# Nanobody variants against a winged helix-turn-helix regulator

The surface covered by the binder was a group of helices and connecting loops, where acidic side chains lay among aliphatic and aromatic ones. It belonged to a winged helix-turn-helix transcriptional regulator from Bacteroidota, of which the sequence below may be one domain. The binder was a 126-residue nanobody. All structures, and all gains, losses and ties in binding, were computed rather than measured.

Target sequence: MLTSKNPIDFRCSCAITSSLDILGDRWILVIIKQMLIEDVETFKDFLESPEAIATNVLTKRLKLLEEIGLITKSRRPGNNKTNYYHLTKEGLELTPVIVDLAIWSHDNLRTLNPTIGDYEELEHIKSNKAAYCQKLIKNYQEKLTPQ

Starting nanobody: QVQLQESGGGLVQAGGSLRLSCAASERNGRFHYMGWFRQGPGKEREFAAAINLDLEIGYYADSVKGRFTISRDNDKNTVYLQMNSLKPDDTAVYYCAATKRWLDNIRPNADKYDYWGQGTQVTVSS

This is the structural model for those sequences.
């Protein structure tokens, strides 16, 4: 459960609408996908991603995500200049949402965006989505134990 | 800086076999695909094979299907390309490639791979 220093003015008591008060902009789920899937950890790497987020937008979104407890920020010993961002347990619980967005977009948006290909992989993912999500989460958690 | 290092290239007679290896220089986070592209003399670089590392499913160009097998080492970010029944047309520099991109028309499209090795020469004599 998120430990909230409530920076959000939620519009109503509906659970779906409340989630969209956080997740319903163009960038929050992109940032989470970049961390979960593409192993992005630093401000520089977020800026260099193909989605091309602007610096001021990234700053505000990372601050929000940290304040509501979906990510953490840390520094490595001997490096006071670089922040490393990682998903919390609560952030990782959005994994099925990320996977379902990919499935829905593949199935419904290819006419509007024909650069979305026919990904054979999705049939394997759909057939056992829960196990696939757990594998993504497990692989993410394993990287958090540096060797 | 991620580096990919190929090994296993060399000279072999037609009908022979070689196994290529590609290892990441360090643990580099998590790749979703690794694969092999090749460039023969006077030809453009072409896709040979790729593996989805999450699903452990291999994908192959038609020209190598049935003869080449891509696999991975479960304990490492190392990928192997077993090349059997080699033909002179398989002569090429073989490049290992890797990407952290996901579900993005990756497999045959070289521009989707962000990490590349230096290449290893495979020469198949008649």
């Amino acid at each position: 459960m998120l430990t909230s220093k409530n920076p959000i003015d939620f519009r109503c008591s509906c659970a779906i609408t409340s989630s969209l008060d956080i997740l319903g902009d163009r960038w929050i789920l992109v940032i989470i996908k970049q961390m979960l899937i593409e192993d992005v950890e630093t401000f520089k790497d977020f800026l260099e991603s193909p989605e091309a987020i602007a610096t001021n937008v990234l700053t505000k979104r990372l601050k929000l995500l940290e304040e509501i407890g979906l990510i953490t920020k840390s520094r490595r010993p001997g490096n006071n200049k670089t922040n490393y961002y990682h998903l919390t347990k609560e952030g990782l619980e959005l994994t099925p949402v990320i996977v379902d967005l990919a499935i829905w977009s593949h199935d419904n948006l290819r006419t509007l965006n024909p650069t979305i290909g026919d990904y054979e992989e999705l049939e394997h993912i759909k057939s056992n989505k829960a196990a696939y999500c757990q594998k993504l989460i497990k692989n993410y958690q394993e990287k958090l134990t540096p060797q | 800086q991620v580096q990919l290092q190929e090994s296993g290239g060399g000279l072999v007679q037609a009908g022979g076999s070689l196994r290529l290896s590609c290892a990441a220089s360090e643990r580099n986070g998590r790749f979703h695909y690794m694969g092999w592209f090749r460039q023969g003399p006077g030809k453009e670089r072409e896709f040979a094979a790729a593996i989805n590392l999450d699903l452990e499913i291999g994908y192959y160009a038609d020209s190598v299907k049935g003869r080449f097998t891509i696999s991975r080492d479960n304990d490492k970010n190392t990928v192997y390309l077993q090349m059997n029944s080699l033909k002179p047309d398989d002569t090429a520099v073989y490049y290992c490639a890797a990407t952290k991109r996901w579900l993005d028309n990756i497999r045959p499209n070289a521009d989707k791979y962000d990490y590349w090795g230096q290449g290893t020469q495979v020469t198949v004599s008649s």

Residues are numbered sequentially along each chain, without an antibody numbering scheme. Substitutions always refer to the binder, and each variant was compared with the parent sequence, meaning the best design up to that point.

## CDR3 and its neighbours

Carrying Tyr59Asn + Trp102Tyr, the binder formed a predicted interaction far weaker than that of the parent sequence. In the parent, Tyr59 of CDR2 had rested against target Glu121. Trp102 of CDR3 had lain among target Ile37, Val99, Ala102 and Tyr132, with a hydrogen bond to the last. Both replacements were smaller and may have covered these surfaces less well, but the variant could not be placed reliably on the target.

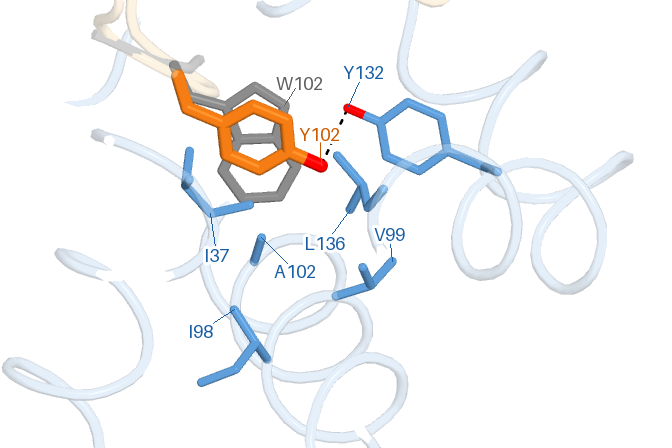
Trp102Tyr near target Ile37, Val99, Ala102 and Tyr132, with the old side chain in gray, the new one in orange and target residues in blue. Only one of the repeated predictions is pictured each time, with dashes for its possible hydrogen bonds; a bond that most other predictions lack is treated as absent in the text.

With Asn105His + Arg107Leu in place, the target was predicted to be engaged worse than by the parent sequence. Binder Asn105 had hydrogen-bonded to the backbone of target Thr115 and Gly117, while Arg107 had formed a salt bridge with target Glu120. Leucine cannot pair with a carboxylate, which offered a plausible explanation, although the new binding geometry was uncertain.

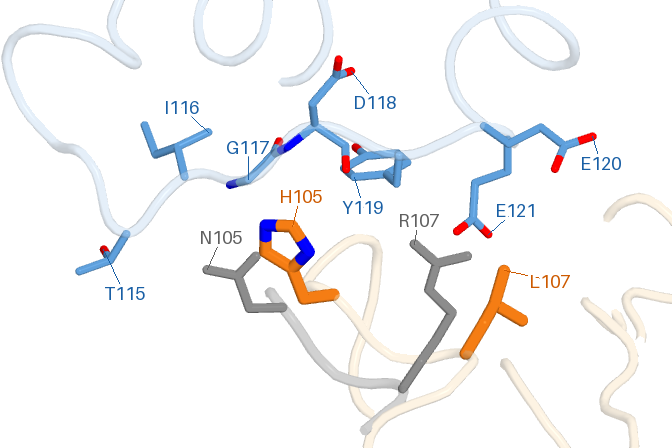
Asn105His + Arg107Leu beside the target stretch from Thr115 to Glu121.

The Arg30Lys + Leu103Asp + Arg107Gly variant was predicted to bind far worse, and it gave no dependable model of the complex. Arg30 of CDR1 had only grazed the target. Leu103 had contacted target Tyr119, Glu121 and Leu122, and its backbone had hydrogen-bonded to Tyr119. Adding a carboxylate there while removing the positive charge of Arg107 probably suited this acidic region poorly.

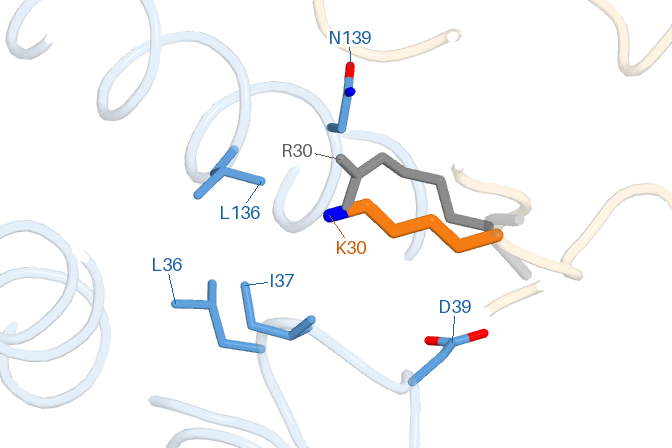
Arg30Lys near target Leu36, Asp39, Leu136 and Asn139.

The computed affinity of Leu103Arg + Asn105Tyr came out far behind that of the parent sequence. These substitutions enlarged the CDR3 residues that had met target Tyr119 and the backbone of Thr115 and Gly117. Arginine might have been expected to suit nearby target Glu121, so crowding was one possible cause, but no trustworthy placement emerged to test it.

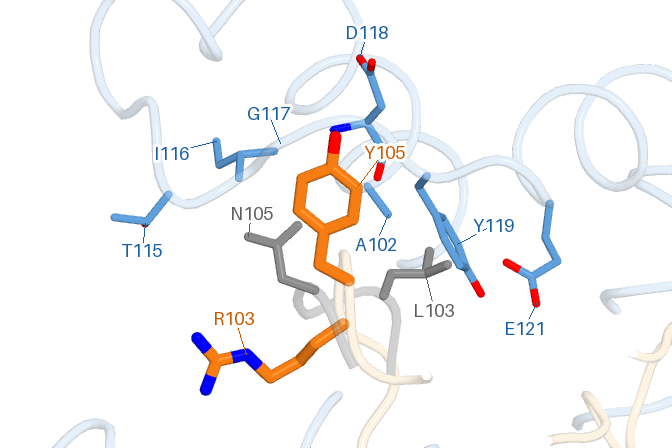
Leu103Arg + Asn105Tyr with target Thr115, Gly117, Tyr119 and Glu121.

## The surface around target Tyr132

Introducing Asp54Ile + Leu55Pro + Asp104Trp produced essentially no shift in predicted binding. In CDR2, Asp54 had hydrogen-bonded to target Tyr132 and, through its backbone, to Lys135. Ile54 instead lay against target Tyr132, Lys135, Leu136 and Asn139, while Pro55 kept the leucine's contacts with target Glu121, His124 and Tyr132. Trp104 reached target Ala102, Ile116 and Tyr119, where the aspartate had only skimmed Tyr119.

These gains may have been offset, since binder Trp102 lost its hold on target Tyr132 and Leu103 lost its backbone hydrogen bond. The parent sequence was retained.

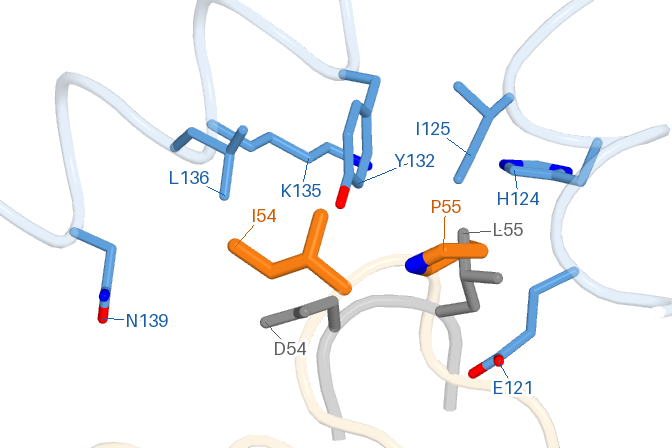
Asp54Ile + Leu55Pro against target Glu121, His124, Tyr132, Lys135 and Leu136.

Carrying Asp54Thr + Leu103Asn + Asn105Arg, the binder formed a predicted interaction that roughly matched that of the parent sequence, which again stayed in place. Thr54 sat against target Tyr132 and Lys135 without the aspartate's hydrogen bonds. Asn103 made no lasting contact, and Arg105 only brushed the target stretch to which the asparagine had bonded. Binder Asn52 and Tyr59 gained hydrogen bonds to target Glu121, perhaps compensating. The tie also suggested that the contacts of Leu103 were dispensable.

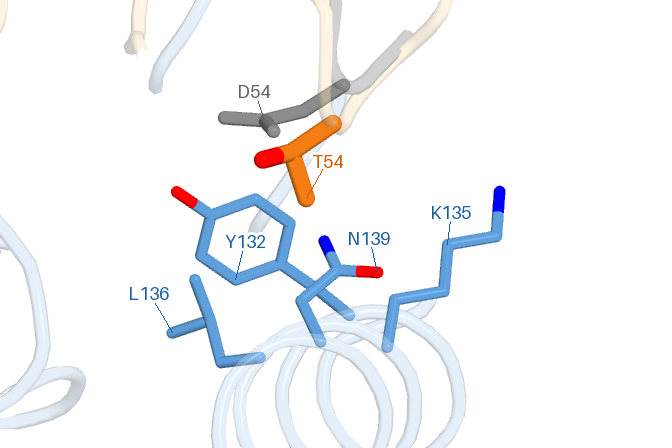
Asp54Thr beside target Tyr132, Lys135, Leu136 and Asn139.

With Arg27Phe + Leu103His in place, modelled engagement of the target was far worse than for the parent sequence. Arg27 of CDR1 had made no persistent contact, whereas position 103 faced target Tyr119, Glu121 and Leu122. A rigid, polar ring may have fitted badly there, but the complex was too uncertain to assign the loss to either substitution.

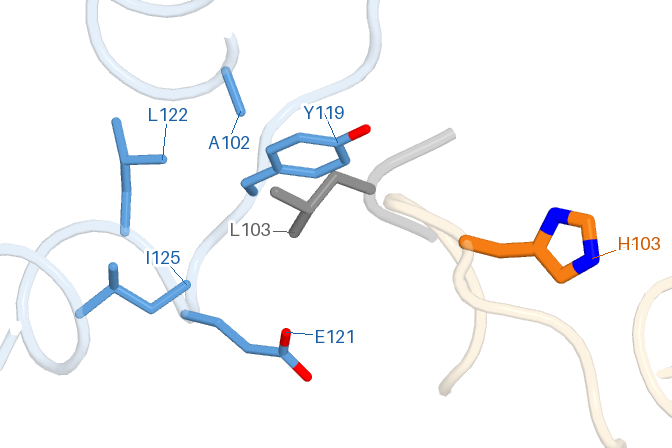
Leu103His near target Tyr119, Glu121 and Leu122.

The Arg30Lys + Asp54Ala variant was predicted to bind worse, again without a reliable placement. Lysine preserved the charge at a position that had touched the target only lightly. Alanine gave up the aspartate's hydrogen bond to target Tyr132, as isoleucine and threonine had, but offered less surface in exchange. That difference may have contributed.

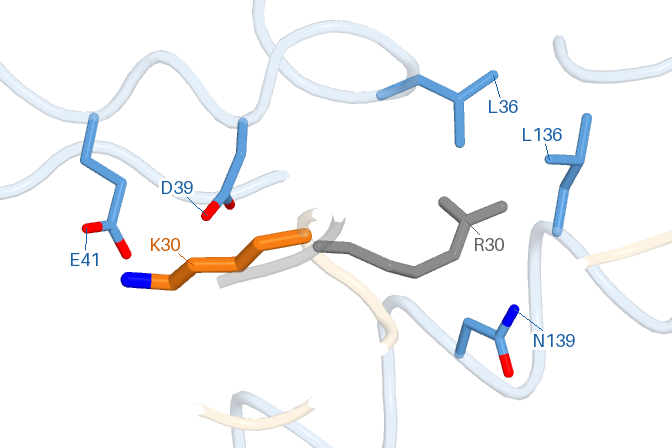
Arg30Lys with target Leu36, Asp39, Glu41 and Asn139.

## Target Ile37 and the acidic loop

The predicted affinity of Gly29Ser + His32Asn came out ahead, and this variant became the parent sequence. In CDR1, Ser29 lightly touched target Asp39, where glycine had made no stable contact. Asn32 kept the histidine's hydrogen bond to the backbone of target Ile37 but no longer pressed against that residue. Elsewhere, binder Asn105 gained contact with target Tyr119, and Asp54 left target Tyr132. A compact amide may have made the backbone bond more comfortably, though the contacts did not clearly explain the gain.

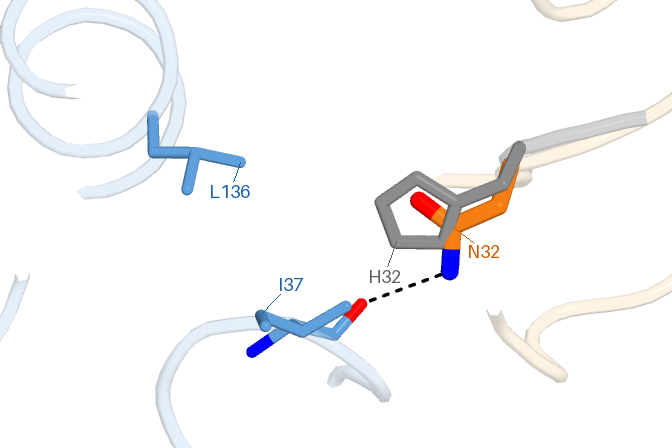
His32Asn beside target Ile37 and Leu136.

Introducing Tyr59Arg + Arg107Pro gave a decline in predicted binding. Neither new residue held the target, so the tyrosine's contact with target Glu121 and the salt bridge to Glu120 both disappeared. Binder Tyr33 also lost its hydrogen bond to Glu121, although binder Ile106 gained one through its backbone. A positive charge near this acidic patch was apparently of little use unless it reached a partner.

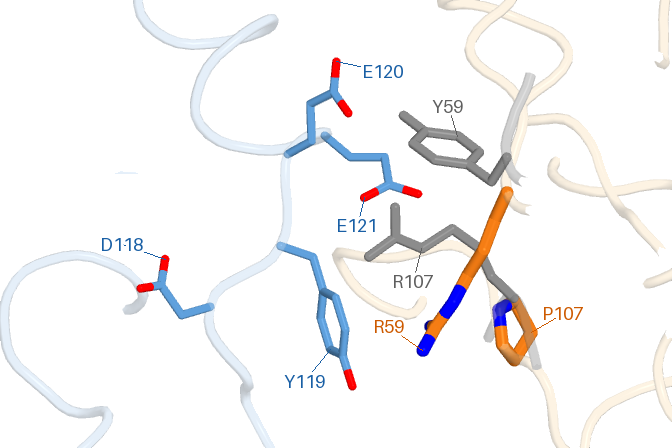
Tyr59Arg + Arg107Pro near target Asp118, Tyr119, Glu120 and Glu121.

## CDR3 beside target Tyr119

Carrying Asp54Val + Leu103Gly + Asp104Ser, the binder formed a predicted interaction far stronger than that of the parent sequence, and all three substitutions were carried forward. Val54 gave up the aspartate's hydrogen bond to target Asn139, kept the backbone bond to Lys135, and nestled against target Tyr132, Lys135 and Leu136. Gly103 retained only a glancing contact with target Tyr119. Ser104, unlike the aspartate, hydrogen-bonded to the backbone of target Ile116 and lay against Gly117 and Tyr119. Binder Arg30 also gained a salt bridge with target Asp39.

Removing bulk and negative charge probably let CDR3 settle against the acidic target loop, while valine suited the nonpolar surface under CDR2. Their separate contributions were not resolved.

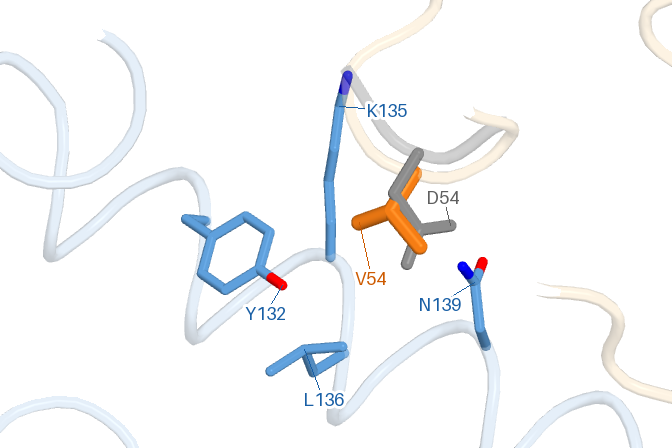
Asp54Val against target Tyr132, Lys135, Leu136 and Asn139.

With Asn32His + Gly103Leu in place, the target was predicted to be engaged far worse than by the parent sequence. Both substitutions restored starting residues. His32 touched target Ile37 without the backbone hydrogen bond, and Leu103 contacted target Tyr119 and Leu122. Meanwhile, Ser104 lost its bond to target Ile116, and Trp102 moved from target Tyr119 to Tyr132. The leucine may have gained its own contacts at its neighbours' expense.

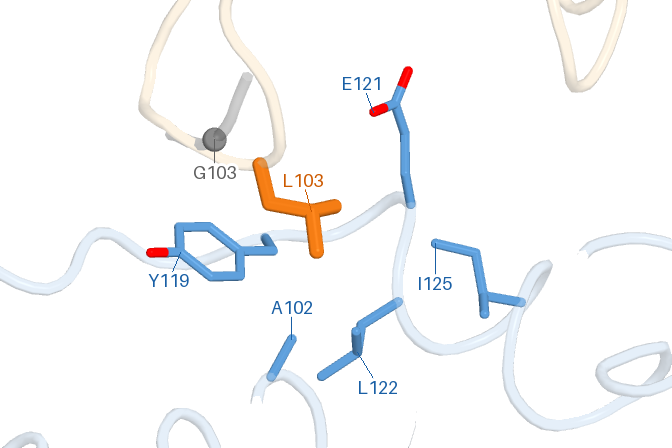
Gly103Leu near target Tyr119, Glu121 and Leu122.

The Ser29Phe + Gly103Leu + Ser104Leu variant was predicted to bind far worse. Phe29 lost the serine's light contact with target Asp39. Leu103 again met target Tyr119 and Leu122, while Leu104 lacked the hydroxyl for bonding to target Ile116 and only skimmed the surface. Trp102 again left target Tyr119, and Arg107 lost its salt bridge with target Glu120. The repeated shift of Trp102 supported the idea that leucine at 103 changed how the loop sat.

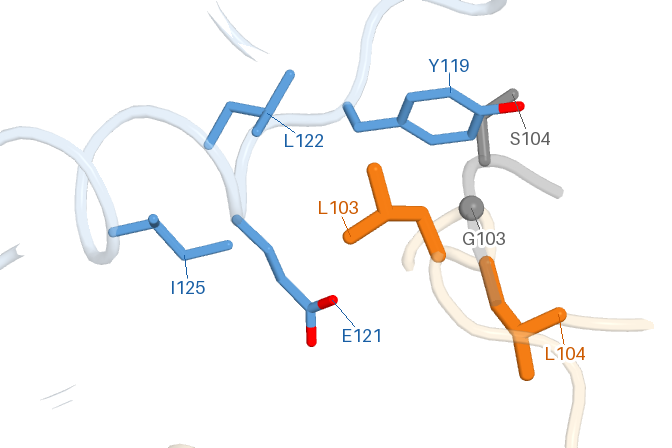
Gly103Leu + Ser104Leu near target Tyr119, Glu121 and Leu122, with the old binder laid onto the new pose.

## The CDR1 rim and the CDR3 contact surface

The computed affinity of Asn28Thr + Asp114Gln came out ahead, making this variant the parent sequence. Asn28 of CDR1 had grazed target Asp39, Arg76 and Lys143, but Thr28 made no regular contact, nor did either residue at CDR3 position 114. Binder Arg27 gained a hydrogen bond to the backbone of target Glu142, while Arg30 lost several hydrogen bonds and Glu26 approached the like-charged target Asp39. The benefit was presumably indirect, through loop shape or reduced negative charge, as these mixed contact changes did not account for it.

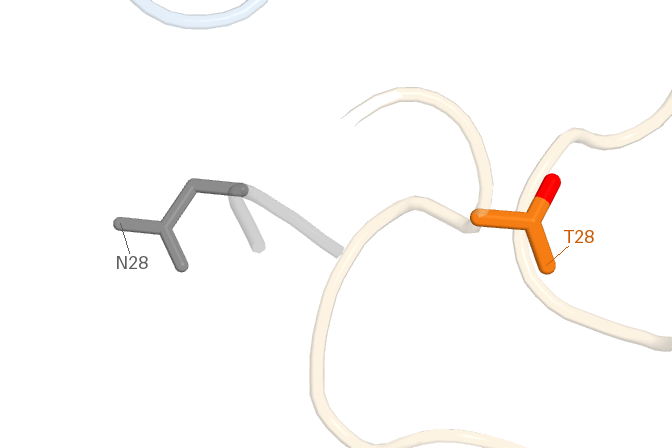
Asn28Thr, with the old binder laid onto the new pose and no target residue close enough to be drawn.

Introducing Arg27Tyr + Asn52Leu + Trp102Tyr gave a large decline in predicted binding. Tyr27 kept contact with target Gln147 but lost the arginine's bond to Glu142. Leu52 still touched target Glu121 but could not hydrogen-bond to it as asparagine had. Tyr102 contacted target Ile37 and Glu121, giving up the tryptophan's contact with Ala102 and its hydrogen bond to Tyr119. Each position thus lost a polar interaction, and any of them could have mattered.

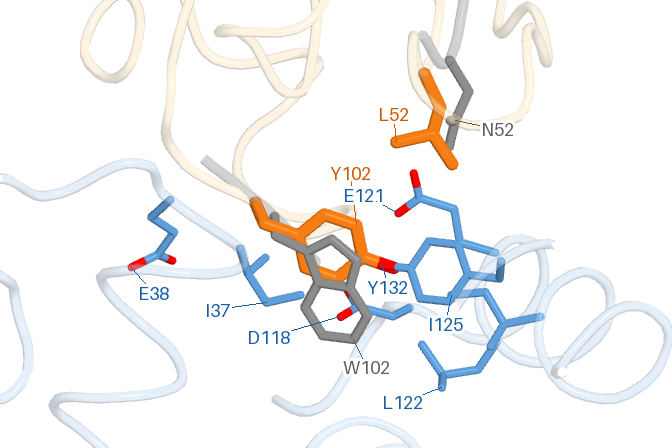
Asn52Leu + Trp102Tyr among target Ile37, Glu121, Leu122 and Tyr132.

Carrying Ser29Phe + Ser104Leu, the binder formed a predicted interaction weaker than that of the parent sequence. Phe29 extended the serine's contact with target Asn139 to Glu142 and Lys143, but binder Arg27 lost its hold on Glu142. Leu104 came away from the target, surrendering the serine's bond to Ile116 and its contacts with Gly117 and Tyr119. Added aromatic surface at the rim apparently did not repay these losses.

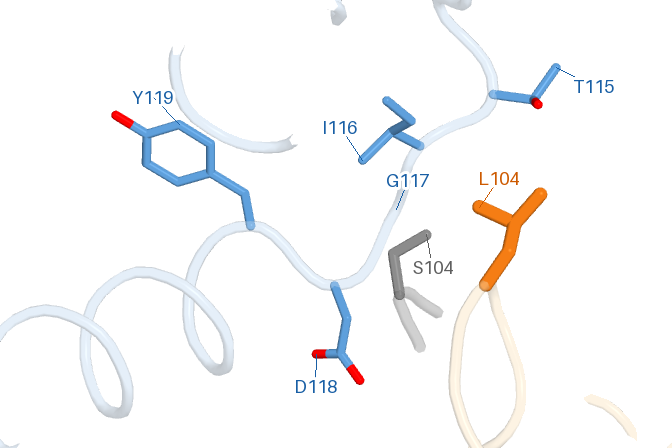
Ser104Leu beside the target stretch from Thr115 to Tyr119.

With Asn32His + Ser104Trp in place, modelled engagement of the target was far worse than for the parent sequence. His32 kept the backbone hydrogen bond to target Ile37 and also pressed against that residue. Trp104 spread over target His106, Ile116, Gly117 and Tyr119 but lacked the serine's hydrogen bond. Tryptophan had been tolerated at 104 in the earlier variant that retained Leu103, so bulk alone was an incomplete explanation. Losing the serine's bond, restoring His32, or both may have been responsible.

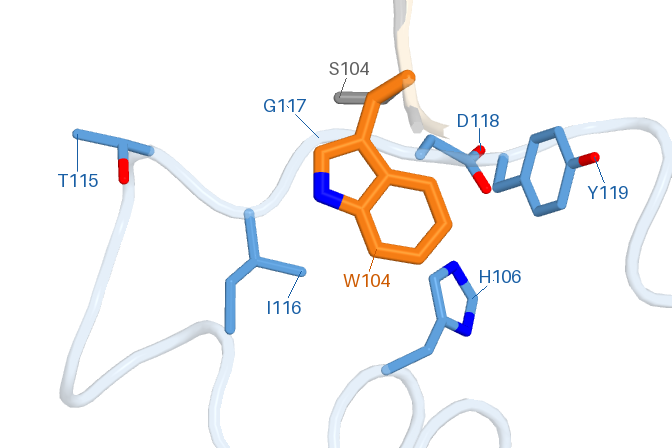
Ser104Trp against target His106, Ile116, Gly117 and Tyr119.

## The interface as a whole

The best design carried Asn28Thr + Gly29Ser + His32Asn + Asp54Val + Leu103Gly + Asp104Ser + Asp114Gln. It was predicted to bind far better than the starting nanobody, with a confidently modelled interface.

Final nanobody: QVQLQESGGGLVQAGGSLRLSCAASERTSRFNYMGWFRQGPGKEREFAAAINLVLEIGYYADSVKGRFTISRDNDKNTVYLQMNSLKPDDTAVYYCAATKRWGSNIRPNADKYQYWGQGTQVTVSS

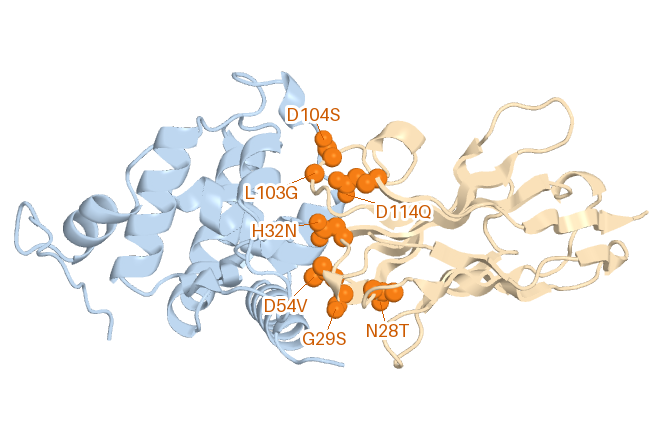
The whole final complex, with the target in pale blue, the binder in pale orange and side chains that differ from the start as orange spheres.

Every variant combined substitutions, so preferences at single positions remained inferences. In CDR3, the predictions favored a large aromatic, Trp102, against target Ile37, Ala102 and Tyr119, followed by glycine at 103 and a small hydrogen-bond donor, Ser104, at the backbone of target Ile116. In CDR2, they favored nonpolar Val54, Leu55 and Ile57 along target His124, Tyr132 and Leu136, and in CDR1 a compact Asn32 at the backbone of target Ile37.

Around these contacts, the favored design met the target's acids with well-placed partners. Binder Tyr33, Asn52 and Tyr59 hydrogen-bonded to target Glu121, Arg107 paired with Glu120 and Glu121, and Arg30 and Lys100 paired with Asp39. The predictions argued against removing Arg107, shrinking Trp102 to tyrosine, or putting bulky residues back at 32, 103 and 104 once the small ones were in place. Extra hydrophobic contact was generally disfavored when it cost a hydrogen bond to the target's backbone.